# Mutating a minibinder against a Xanthomonas citri LysR regulator

The target was a LysR family transcriptional regulator from Xanthomonas citri.

Target sequence: MQPSPEPNLRHLYALVVVHQAGSVSAAAPRVNLSQPALTQAVARLEQQLGVRLFDRHPGGMSATEAAGLLVPRIERVLAHLGRGVG

Starting minibinder sequence: SLEKANAKLSRSLLKLAKNSDDDEAVLQGIINTIALADAESEEEVAEIVEEYEEYVEDLDDEDAKEVLRDLKEFGKEKAKALKKARQ

Folding the sequences together gives this model.
Amino acid sequence: MQPSPEPNLRHLYALVVVHQAGSVSAAAPRVNLSQPALTQAVARLEQQLGVRLFDRHPGGMSATEAAGLLVPRIERVLAHLGRGVG
Amino acid sequence: SLEKANAKLSRSLLKLAKNSDDDEAVLQGIINTIALADAESEEEVAEIVEEYEEYVEDLDDEDAKEVLRDLKEFGKEKAKALKKARQ
């Protein structure tokens, strides 16, 4: 029995796409979210984790060291679970 | 404090991610941290901590054990905050 709350897997996947794309504007259509919704999801995940994952710049976002450590792990596990895409 | 416990947990989680080959242990730590931050009851806190403990107690991984210890502390602070909000 596993009655624990589940985090939003779509929002975890969104971190992977933002990391790959380098900006919210490029990532948003790939995850089928509006830019405001994606920005909010990223910010909420950073607050929940207590760590900054992306630095915001006028030209987009760049990953912090923390994102470089965490996001590839999310990507690898999610890829194993969703191996029907492609 | 809740913020200090969250920050301490994030540091140990990053250490696990840096040192461990176990992608699922890292992801489970991420998931349980997010879930604890969002927990709305003491029961949810207990369930989240127990879930991660099950993954870690049988692992021979000192970094994962450190994450578990910090998750327990974050859980204690979260439970305190939830209890206080209930009066």
């Amino acid at each position: 029995m596993q009655p624990s709350p589940e985090p939003n897997l779509r929002h975890l996947y969104a971190l992977v796409v933002v990391h790959q794309a380098g900006s919210v504007s490029a990532a948003a259509p790939r995850v089928n979210l509006s830019q405001p919704a994606l920005t909010q999801a990223v910010a909420r995940l950073e607050q929940q984790l207590g760590v900054r994952l992306f630095d915001r710049h006028p030209g987009g976002m760049s990953a912090t060291e923390a994102a470089g450590l965490l996001v590839p792990r999310i990507e690898r596990v999610l890829a194993h679970l969703g191996r029907g895409v492609g | 404090s809740l913020e200090k416990a969250n920050a301490k947990l994030s540091r140990s989680l990053l250490k696990l991610a840096k040192n461990s080959d176990d992608d699922e242990a890292v992801l489970q730590g991420i998931i349980n941290t997010i879930a604890l931050a969002d927990a709305e009851s003491e029961e949810e806190v207990a369930e989240i901590v127990e879930e991660y403990e099950e993954y870690v107690e049988d692992l021979d991984d000192e970094d994962a054990k450190e994450v578990l210890r910090d998750l327990k502390e974050f859980g204690k602070e979260k439970a305190k905050a939830l209890k206080k909000a209930r009066q």

All structures and binding effects described here were predicted by computation, and none was measured.

## Binder helix 3

The first trial made Glu54Arg in the binder's third helix, and predicted binding stayed about the same. Neither glutamate nor arginine kept up a contact with the target, which probably explains why reversing the charge mattered so little. The starting design remained the current lead.

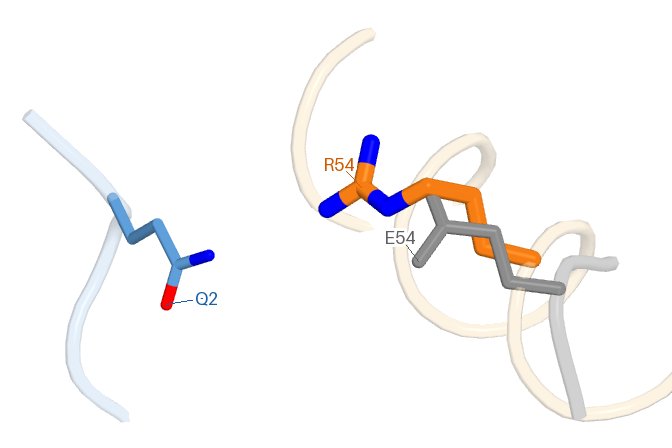
Glu54Arg is shown with target Gln2, with the old side chain in gray, the new one in orange and the target residue in blue. Dashes in these pictures mark polar contacts in a single prediction; the discussion ignores those that don't recur across predictions.

Glu47Asp, in the same helix, ranked level with the current lead and was set aside. The mutation kept the negative charge while shortening the side chain by one carbon, and neither version engaged the target consistently.

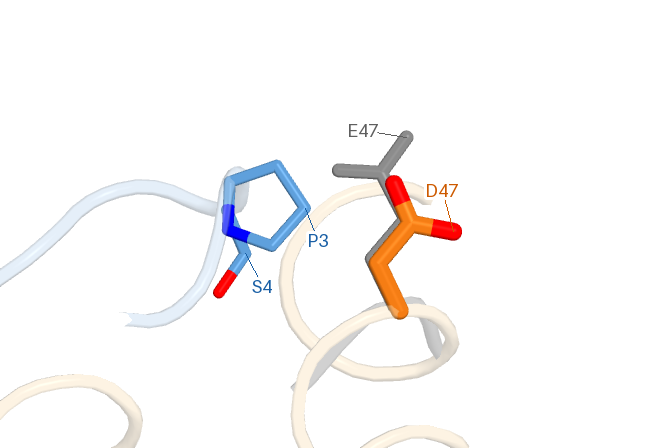
Glu47Asp is shown with target Pro3 and Ser4.

Asp58Gln, farther along helix 3, outperformed the current lead in silico. It replaced a negative charge with a longer, neutral amide, but neither residue had a lasting contact with the target, so the contacts did not explain the gain. An effect on helix stability or overall charge was possible. The Gln58 design became the current lead.

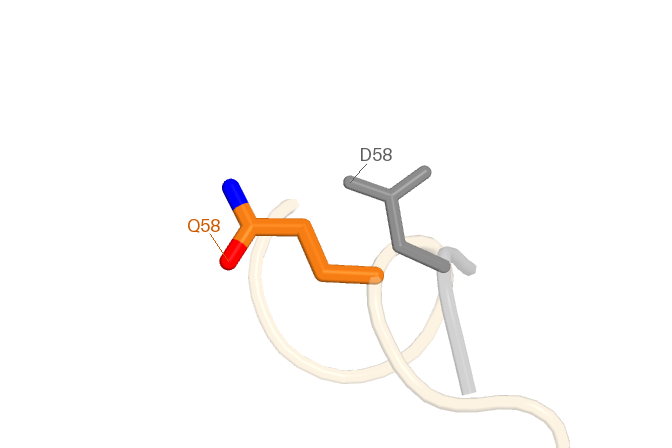
Asp58Gln is shown with no target residue near enough to be drawn.

## Helix 1 and the polar edge of the interface

With Leu14Glu in helix 1, predicted binding was essentially unchanged. The leucine had rested against target Ala66, Leu69 and Leu70, and glutamate kept Ala66 and Leu69 but lost Leu70. Elsewhere, binder Asn6 gained a hydrogen bond to the backbone of target Leu49, and binder Lys18 formed a salt bridge with target Glu65. These may have offset the loss, or the position may simply have been tolerant. The mutation was not kept.

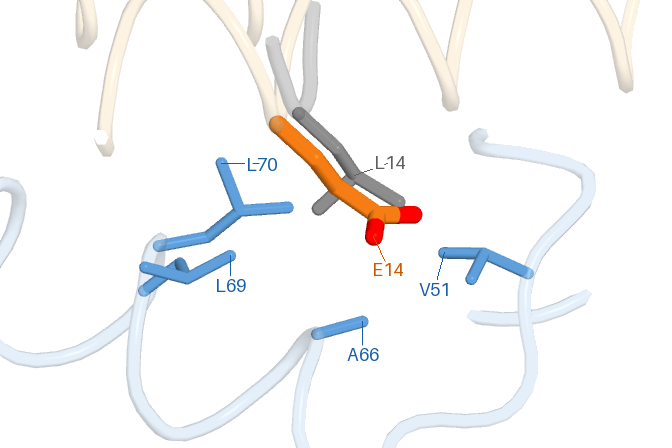
Leu14Glu is shown with target Val51, Ala66, Leu69 and Leu70.

Back in helix 3, Glu47Tyr ranked neither higher nor lower than the current lead. Where glutamate had made no regular contact, the larger tyrosine only grazed target Pro3, presumably burying too little of its ring to matter. Glu47 stayed.

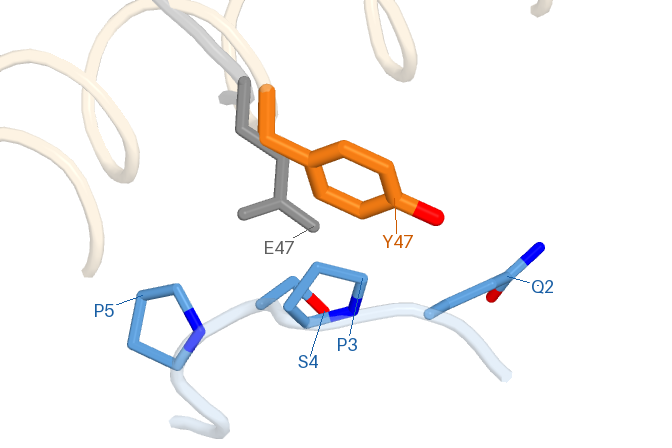
Glu47Tyr is shown with target Gln2, Pro3, Ser4 and Pro5.

Asp38His, in helix 2, made predicted binding weaker and was rejected. The aspartate had formed a salt bridge with target Arg44 and a hydrogen bond with target Gln48. Histidine lost both and merely brushed target Pro5 and Gln48. A mostly neutral ring was likely a poor substitute for a carboxylate facing a positively charged arginine.

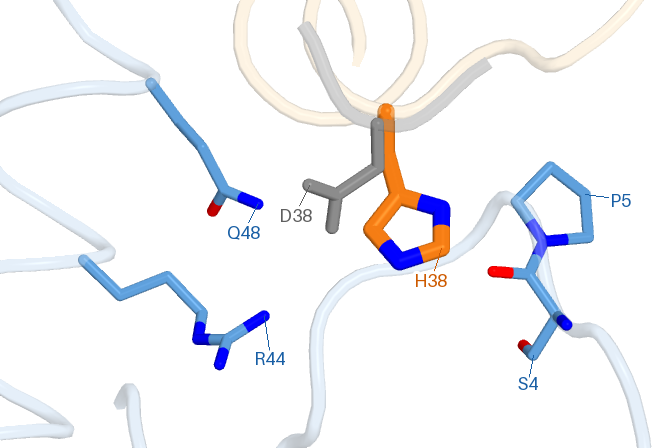
Asp38His is shown with target Ser4, Pro5, Arg44 and Gln48.

## The hydrophobic patch and the neighboring arginines

The next trial combined Asn6His/Leu27Phe, and it ranked higher than the current lead. In helix 1, histidine preserved the asparagine's hydrogen bond to the backbone of target Gln48 and added packing against target Gln48, Leu49 and Gly50. In helix 2, phenylalanine retained the leucine's contacts with target Ile74 and Val77 and also reached target Leu12. Binder Asp38 settled against target Gln48 as well.

Both rings plausibly covered more of the target's surface, but neither mutation was tested alone, so the credit could not be divided. Both were carried forward with Gln58 in the current lead.

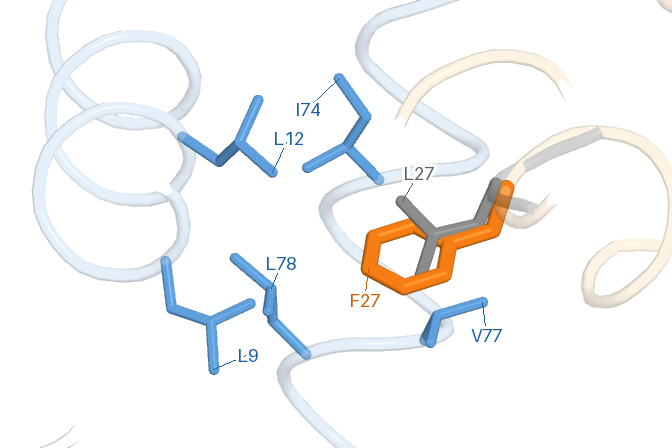
Leu27Phe is shown with target Leu9, Leu12, Ile74, Val77 and Leu78.

Ala17Ile/Asp38Ser underperformed in silico by a wide margin and was discarded. In helix 1, isoleucine kept the alanine's contact with target Leu69 and its backbone hydrogen bond to target Arg73, and added target Leu70. However, binder Leu14 lost Leu70, and binder His6 lost target Leu49. Serine at position 38 still hydrogen-bonded to target Gln48 but gave up the packing there and the salt bridge to target Arg44. Crowding at position 17, the missing charge at 38, or both could have been responsible.

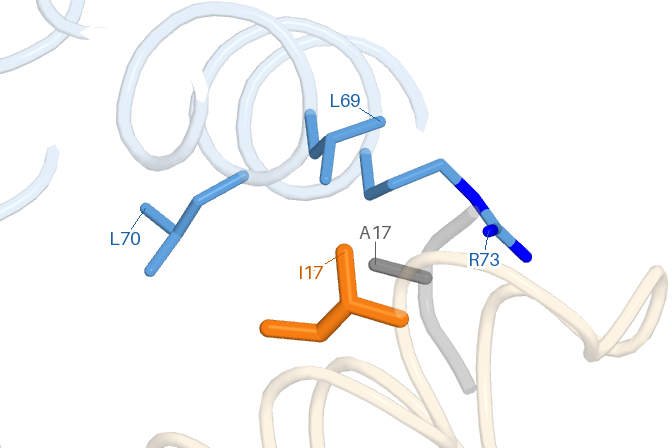
Ala17Ile is shown with target Leu69, Leu70 and Arg73.

Asp23Gln, near the start of helix 2, ranked lower and was not adopted. Aspartate had made salt bridges with target Arg73 and Arg76. Glutamine lay against both arginines and hydrogen-bonded to Arg73, but a neutral amide cannot pair with their charges. Binder Phe27 also lost touch with target Leu12. The result suggested that this basic patch favored a negative charge over polarity alone.

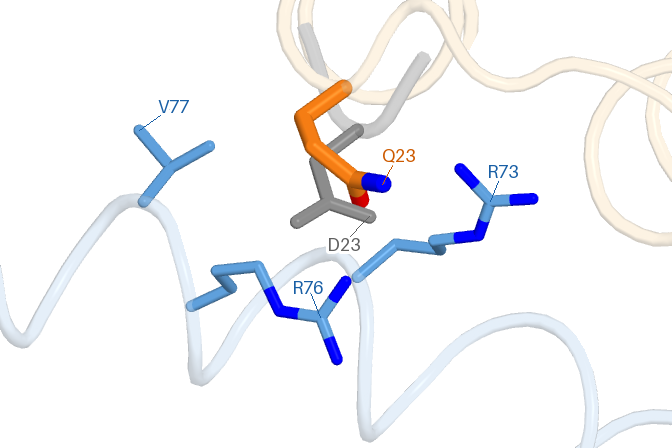
Asp23Gln is shown with target Arg73, Arg76 and Val77.

At the adjacent position, Glu24Tyr was expected neither to help nor to hurt. Both side chains made only glancing contact with target Val77, so the ring apparently found little to cover. Unlike binder Asp23, this acidic residue had no salt bridge with the target to lose. The current lead kept Glu24.

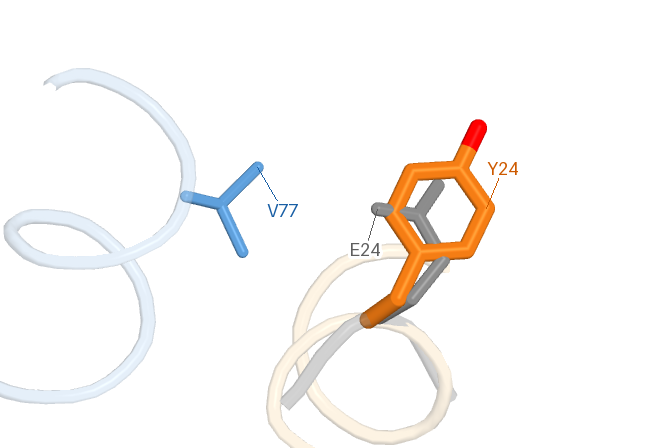
Glu24Tyr is shown with target Val77.

## Helices 1 and 2 around target Leu49 and Leu70

Asn32His/Thr33Ile, in the middle of helix 2, left predicted binding about where it was. Histidine reached target Pro5, whereas asparagine had had no consistent partner, and isoleucine sat against target Leu49 as threonine had. Binder Leu13 also gained contact with target Leu70, and binder Ala35 with target Pro5. Additional contacts thus did not guarantee a higher rank, and the pair was dropped.

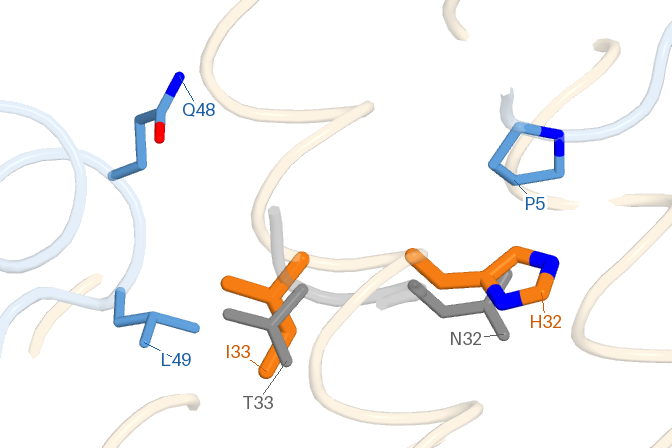
Asn32His/Thr33Ile is shown with target Pro5, Gln48 and Leu49.

With Leu13Phe/Ile34Phe, predicted binding was much weaker. In helix 1, Leu13 had only skimmed target Leu49 and Leu70, while phenylalanine pressed against both and against target Val51. In helix 2, Phe34 added target Leu12 and Leu45 to the isoleucine's contacts with Gln48 and Leu49. Binder Asp23 and Ile30 gained packing against target Arg73 and Leu49, respectively, while binder Asp38 lost its packing against target Gln48.

Since the contacts mostly grew, they did not readily explain the drop. One possibility was that the bulky rings overfilled the space around target Leu49. Neither mutation was kept.

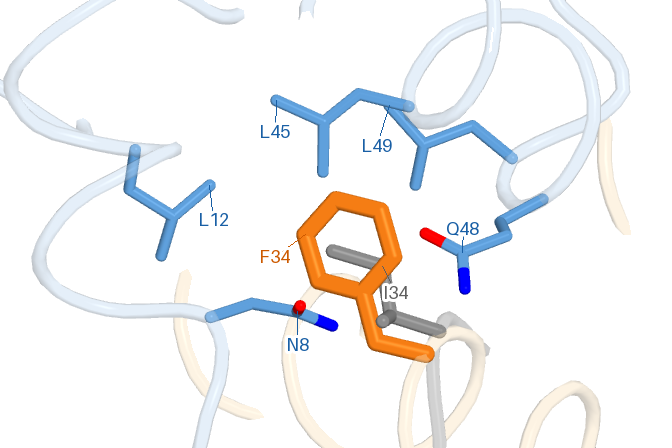
Ile34Phe is shown with target Asn8, Leu12, Leu45, Gln48 and Leu49.

Val26Pro/Ala37Asn, toward opposite ends of helix 2, performed on a par with the current lead in silico. Proline touched target Arg73 as valine had. Asparagine kept the alanine's contact with target Gln48 and added a hydrogen bond to target Gln47, while binder His6 gained one to the backbone of target Gly50. Proline may have been tolerated because it lay near the start of the helix, and exposed hydrogen bonds often add little because water competes for them. The current lead was retained.

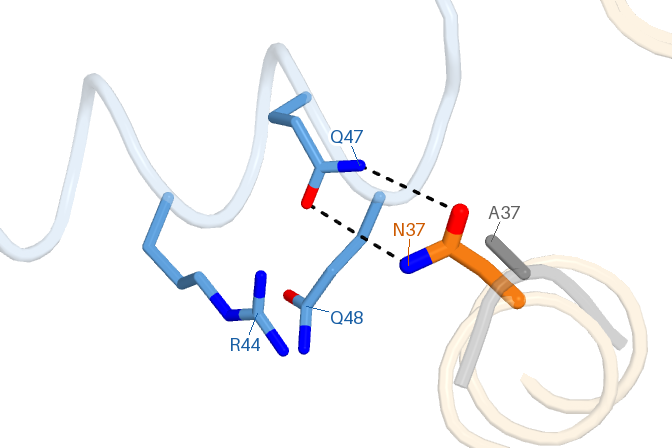
Ala37Asn is shown with target Arg44, Gln47 and Gln48.

Leu14Lys made no appreciable difference to the ranking and was not carried forward. In the current lead, this helix 1 leucine touched target Val51, Ala66, Leu69 and Leu70. Lysine held all but Leu70, probably through the hydrocarbon part of its side chain, and binder His6 gained a hydrogen bond to the backbone of target Gly50. Position 14 had now accepted either charge.

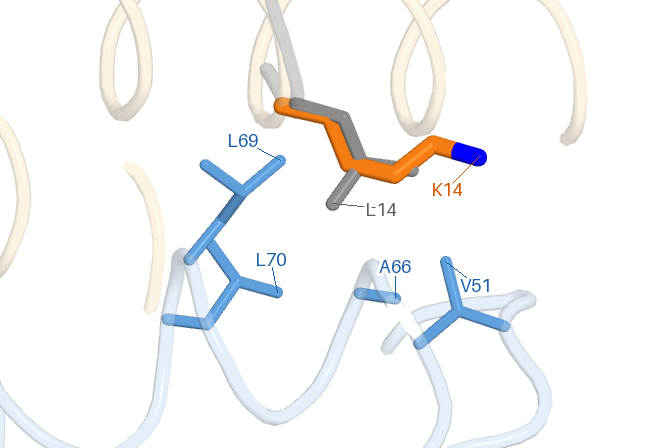
Leu14Lys is shown with target Val51, Ala66, Leu69 and Leu70.

Ala17Leu/Ile34Thr ranked far lower and was rejected. Leucine maintained the contact with target Leu69 and the backbone hydrogen bond to target Arg73, and extended to target Ala66 and Leu70. Threonine stayed against target Gln48 and Leu49 and hydrogen-bonded to target Asn8. Elsewhere in helix 1, His6 lost its packing against target Leu49 and Gly50, and Leu14 lost target Ala66. In helix 2, Asp23, Phe27 and Ile30 gained packing against target Arg73, Leu9 and Leu12, respectively.

As in the Ala17Ile trial, a larger residue at 17 coincided with lost helix 1 contacts, hinting that it shifted the helix. A polar threonine beside target Leu49 could also have been costly, and the effects could not be separated.

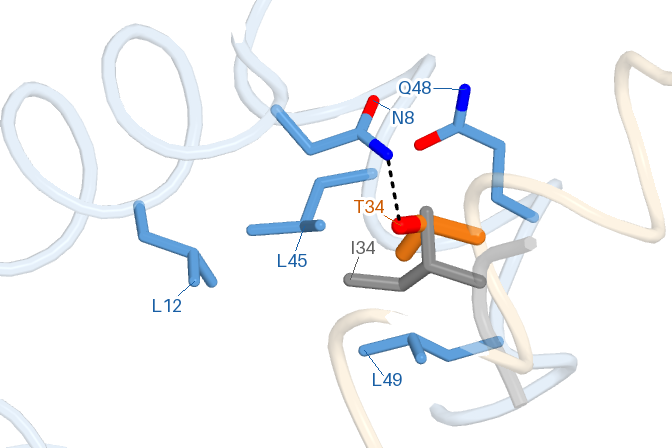
Ile34Thr is shown with target Asn8, Leu12, Leu45, Gln48 and Leu49.

## The binder loop and the start of helix 2

For Ser20Tyr, in the loop between helices 1 and 2, predicted binding held steady. Both residues hydrogen-bonded to target Arg73 through their backbone, which likely explains why a very different side chain had so little effect. Ser20 remained in the current lead.

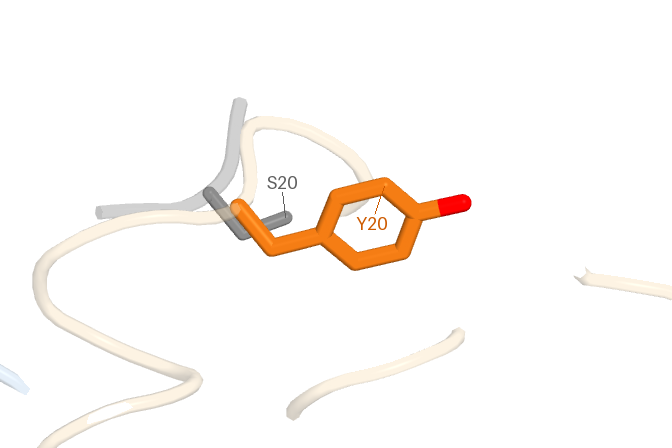
Ser20Tyr is shown with no target residue close enough to appear.

Asp23Val/Val26Ser underperformed the current lead in silico and was set aside. Valine at 23 lay against target Arg73 and Arg76 without forming salt bridges, and serine at 26 preserved that position's contact with Arg73. Binder Phe27 again lost target Leu12. Because Asp23Gln alone had also ranked lower, removing the charge was the likelier cause, although Ser26 may have contributed.

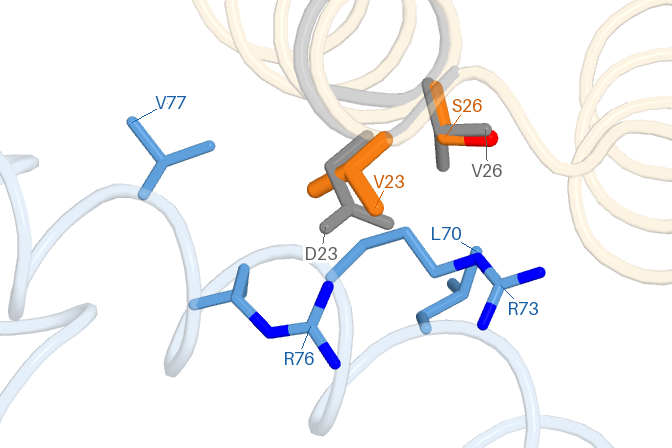
Asp23Val/Val26Ser is shown with target Leu70, Arg73, Arg76 and Val77.

## Helix 1 beside the target loop

His6Leu/Glu24Asp ranked about even with the current lead. Leucine stayed against target Leu49 and Gly50 but lost the histidine's hydrogen bond and packing with target Gln48. Aspartate at 24, like glutamate, only brushed target Val77. Binder Ile30 gained target Leu49, while binder Ser10 lost its hydrogen bond to the backbone of target Gly50 and binder Asp38 lost its packing against Gln48. Histidine itself therefore seemed dispensable, at least when leucine took its place. The pair was not adopted.

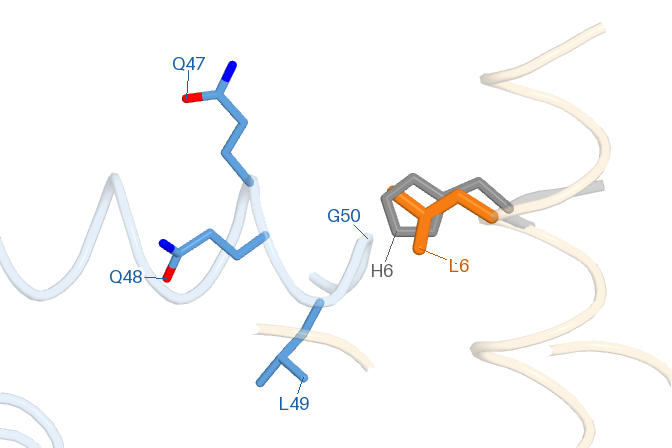
His6Leu is shown with target Gln47, Gln48, Leu49 and Gly50.

Leu14Ser produced no clear change in predicted binding, and the current lead stood. The small serine lost target Val51 and only grazed target Ala66, Leu69 and Leu70. Binder His6 gained a hydrogen bond to the backbone of target Gly50, and binder Ala35 met target Pro5. With glutamate, lysine and serine all tolerated, the leucine apparently mattered less than its hydrophobic surroundings suggested.

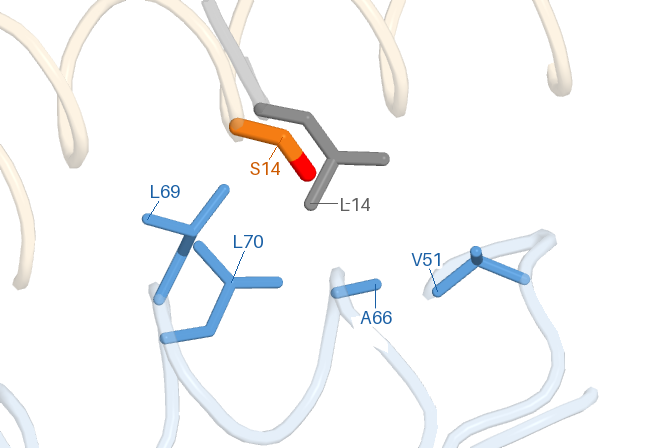
Leu14Ser is shown with target Val51, Ala66, Leu69 and Leu70.

## The interface as a whole

The best design overall carried Asn6His/Leu27Phe/Asp58Gln. It ranked far higher than the starting design, and its interface was predicted with confidence.

Final minibinder sequence: SLEKAHAKLSRSLLKLAKNSDDDEAVFQGIINTIALADAESEEEVAEIVEEYEEYVEQLDDEDAKEVLRDLKEFGKEKAKALKKARQ

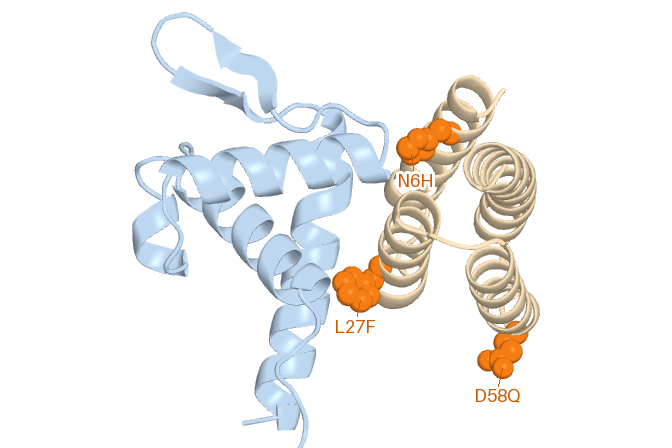
The final complex is shown with the target in pale blue, the binder in pale orange and the side chains changed by Asn6His/Leu27Phe/Asp58Gln as orange spheres.

The predictions favored a binder whose second helix presented a largely hydrophobic face with an acidic residue at each end. Binder Asp23 paired with target Arg73 and Arg76, and binder Asp38 with target Arg44 and Gln48. Every design that replaced either aspartate ranked lower. Between them, binder Phe27 and Ile30 covered target Leu12, Leu70, Ile74 and Val77, while binder Thr33, Ile34 and Ala37 lay over target Gln48 and Leu49.

Along helix 1 and the loop, binder His6 and Ser10 hydrogen-bonded to the target backbone from Gln48 to Gly50, and the backbone of binder Ala17 and Ser20 held target Arg73. The predictions favored phenylalanine at 27 together with a side chain at 6 able to lie against target Leu49 and Gly50. They also preferred glutamine to aspartate at 58, for reasons the contacts did not reveal. Binder positions 14, 20, 24, 47 and 54 tolerated the substitutions tried.

The clearest thing to avoid was losing the negative charge at 23 or 38. The largest predicted losses came from paired mutations, so their lessons were less certain, but they favored keeping a small residue at 17 and medium-sized aliphatic residues at 13 and 34, and avoiding aromatic rings at both of those positions or a polar side chain at 34.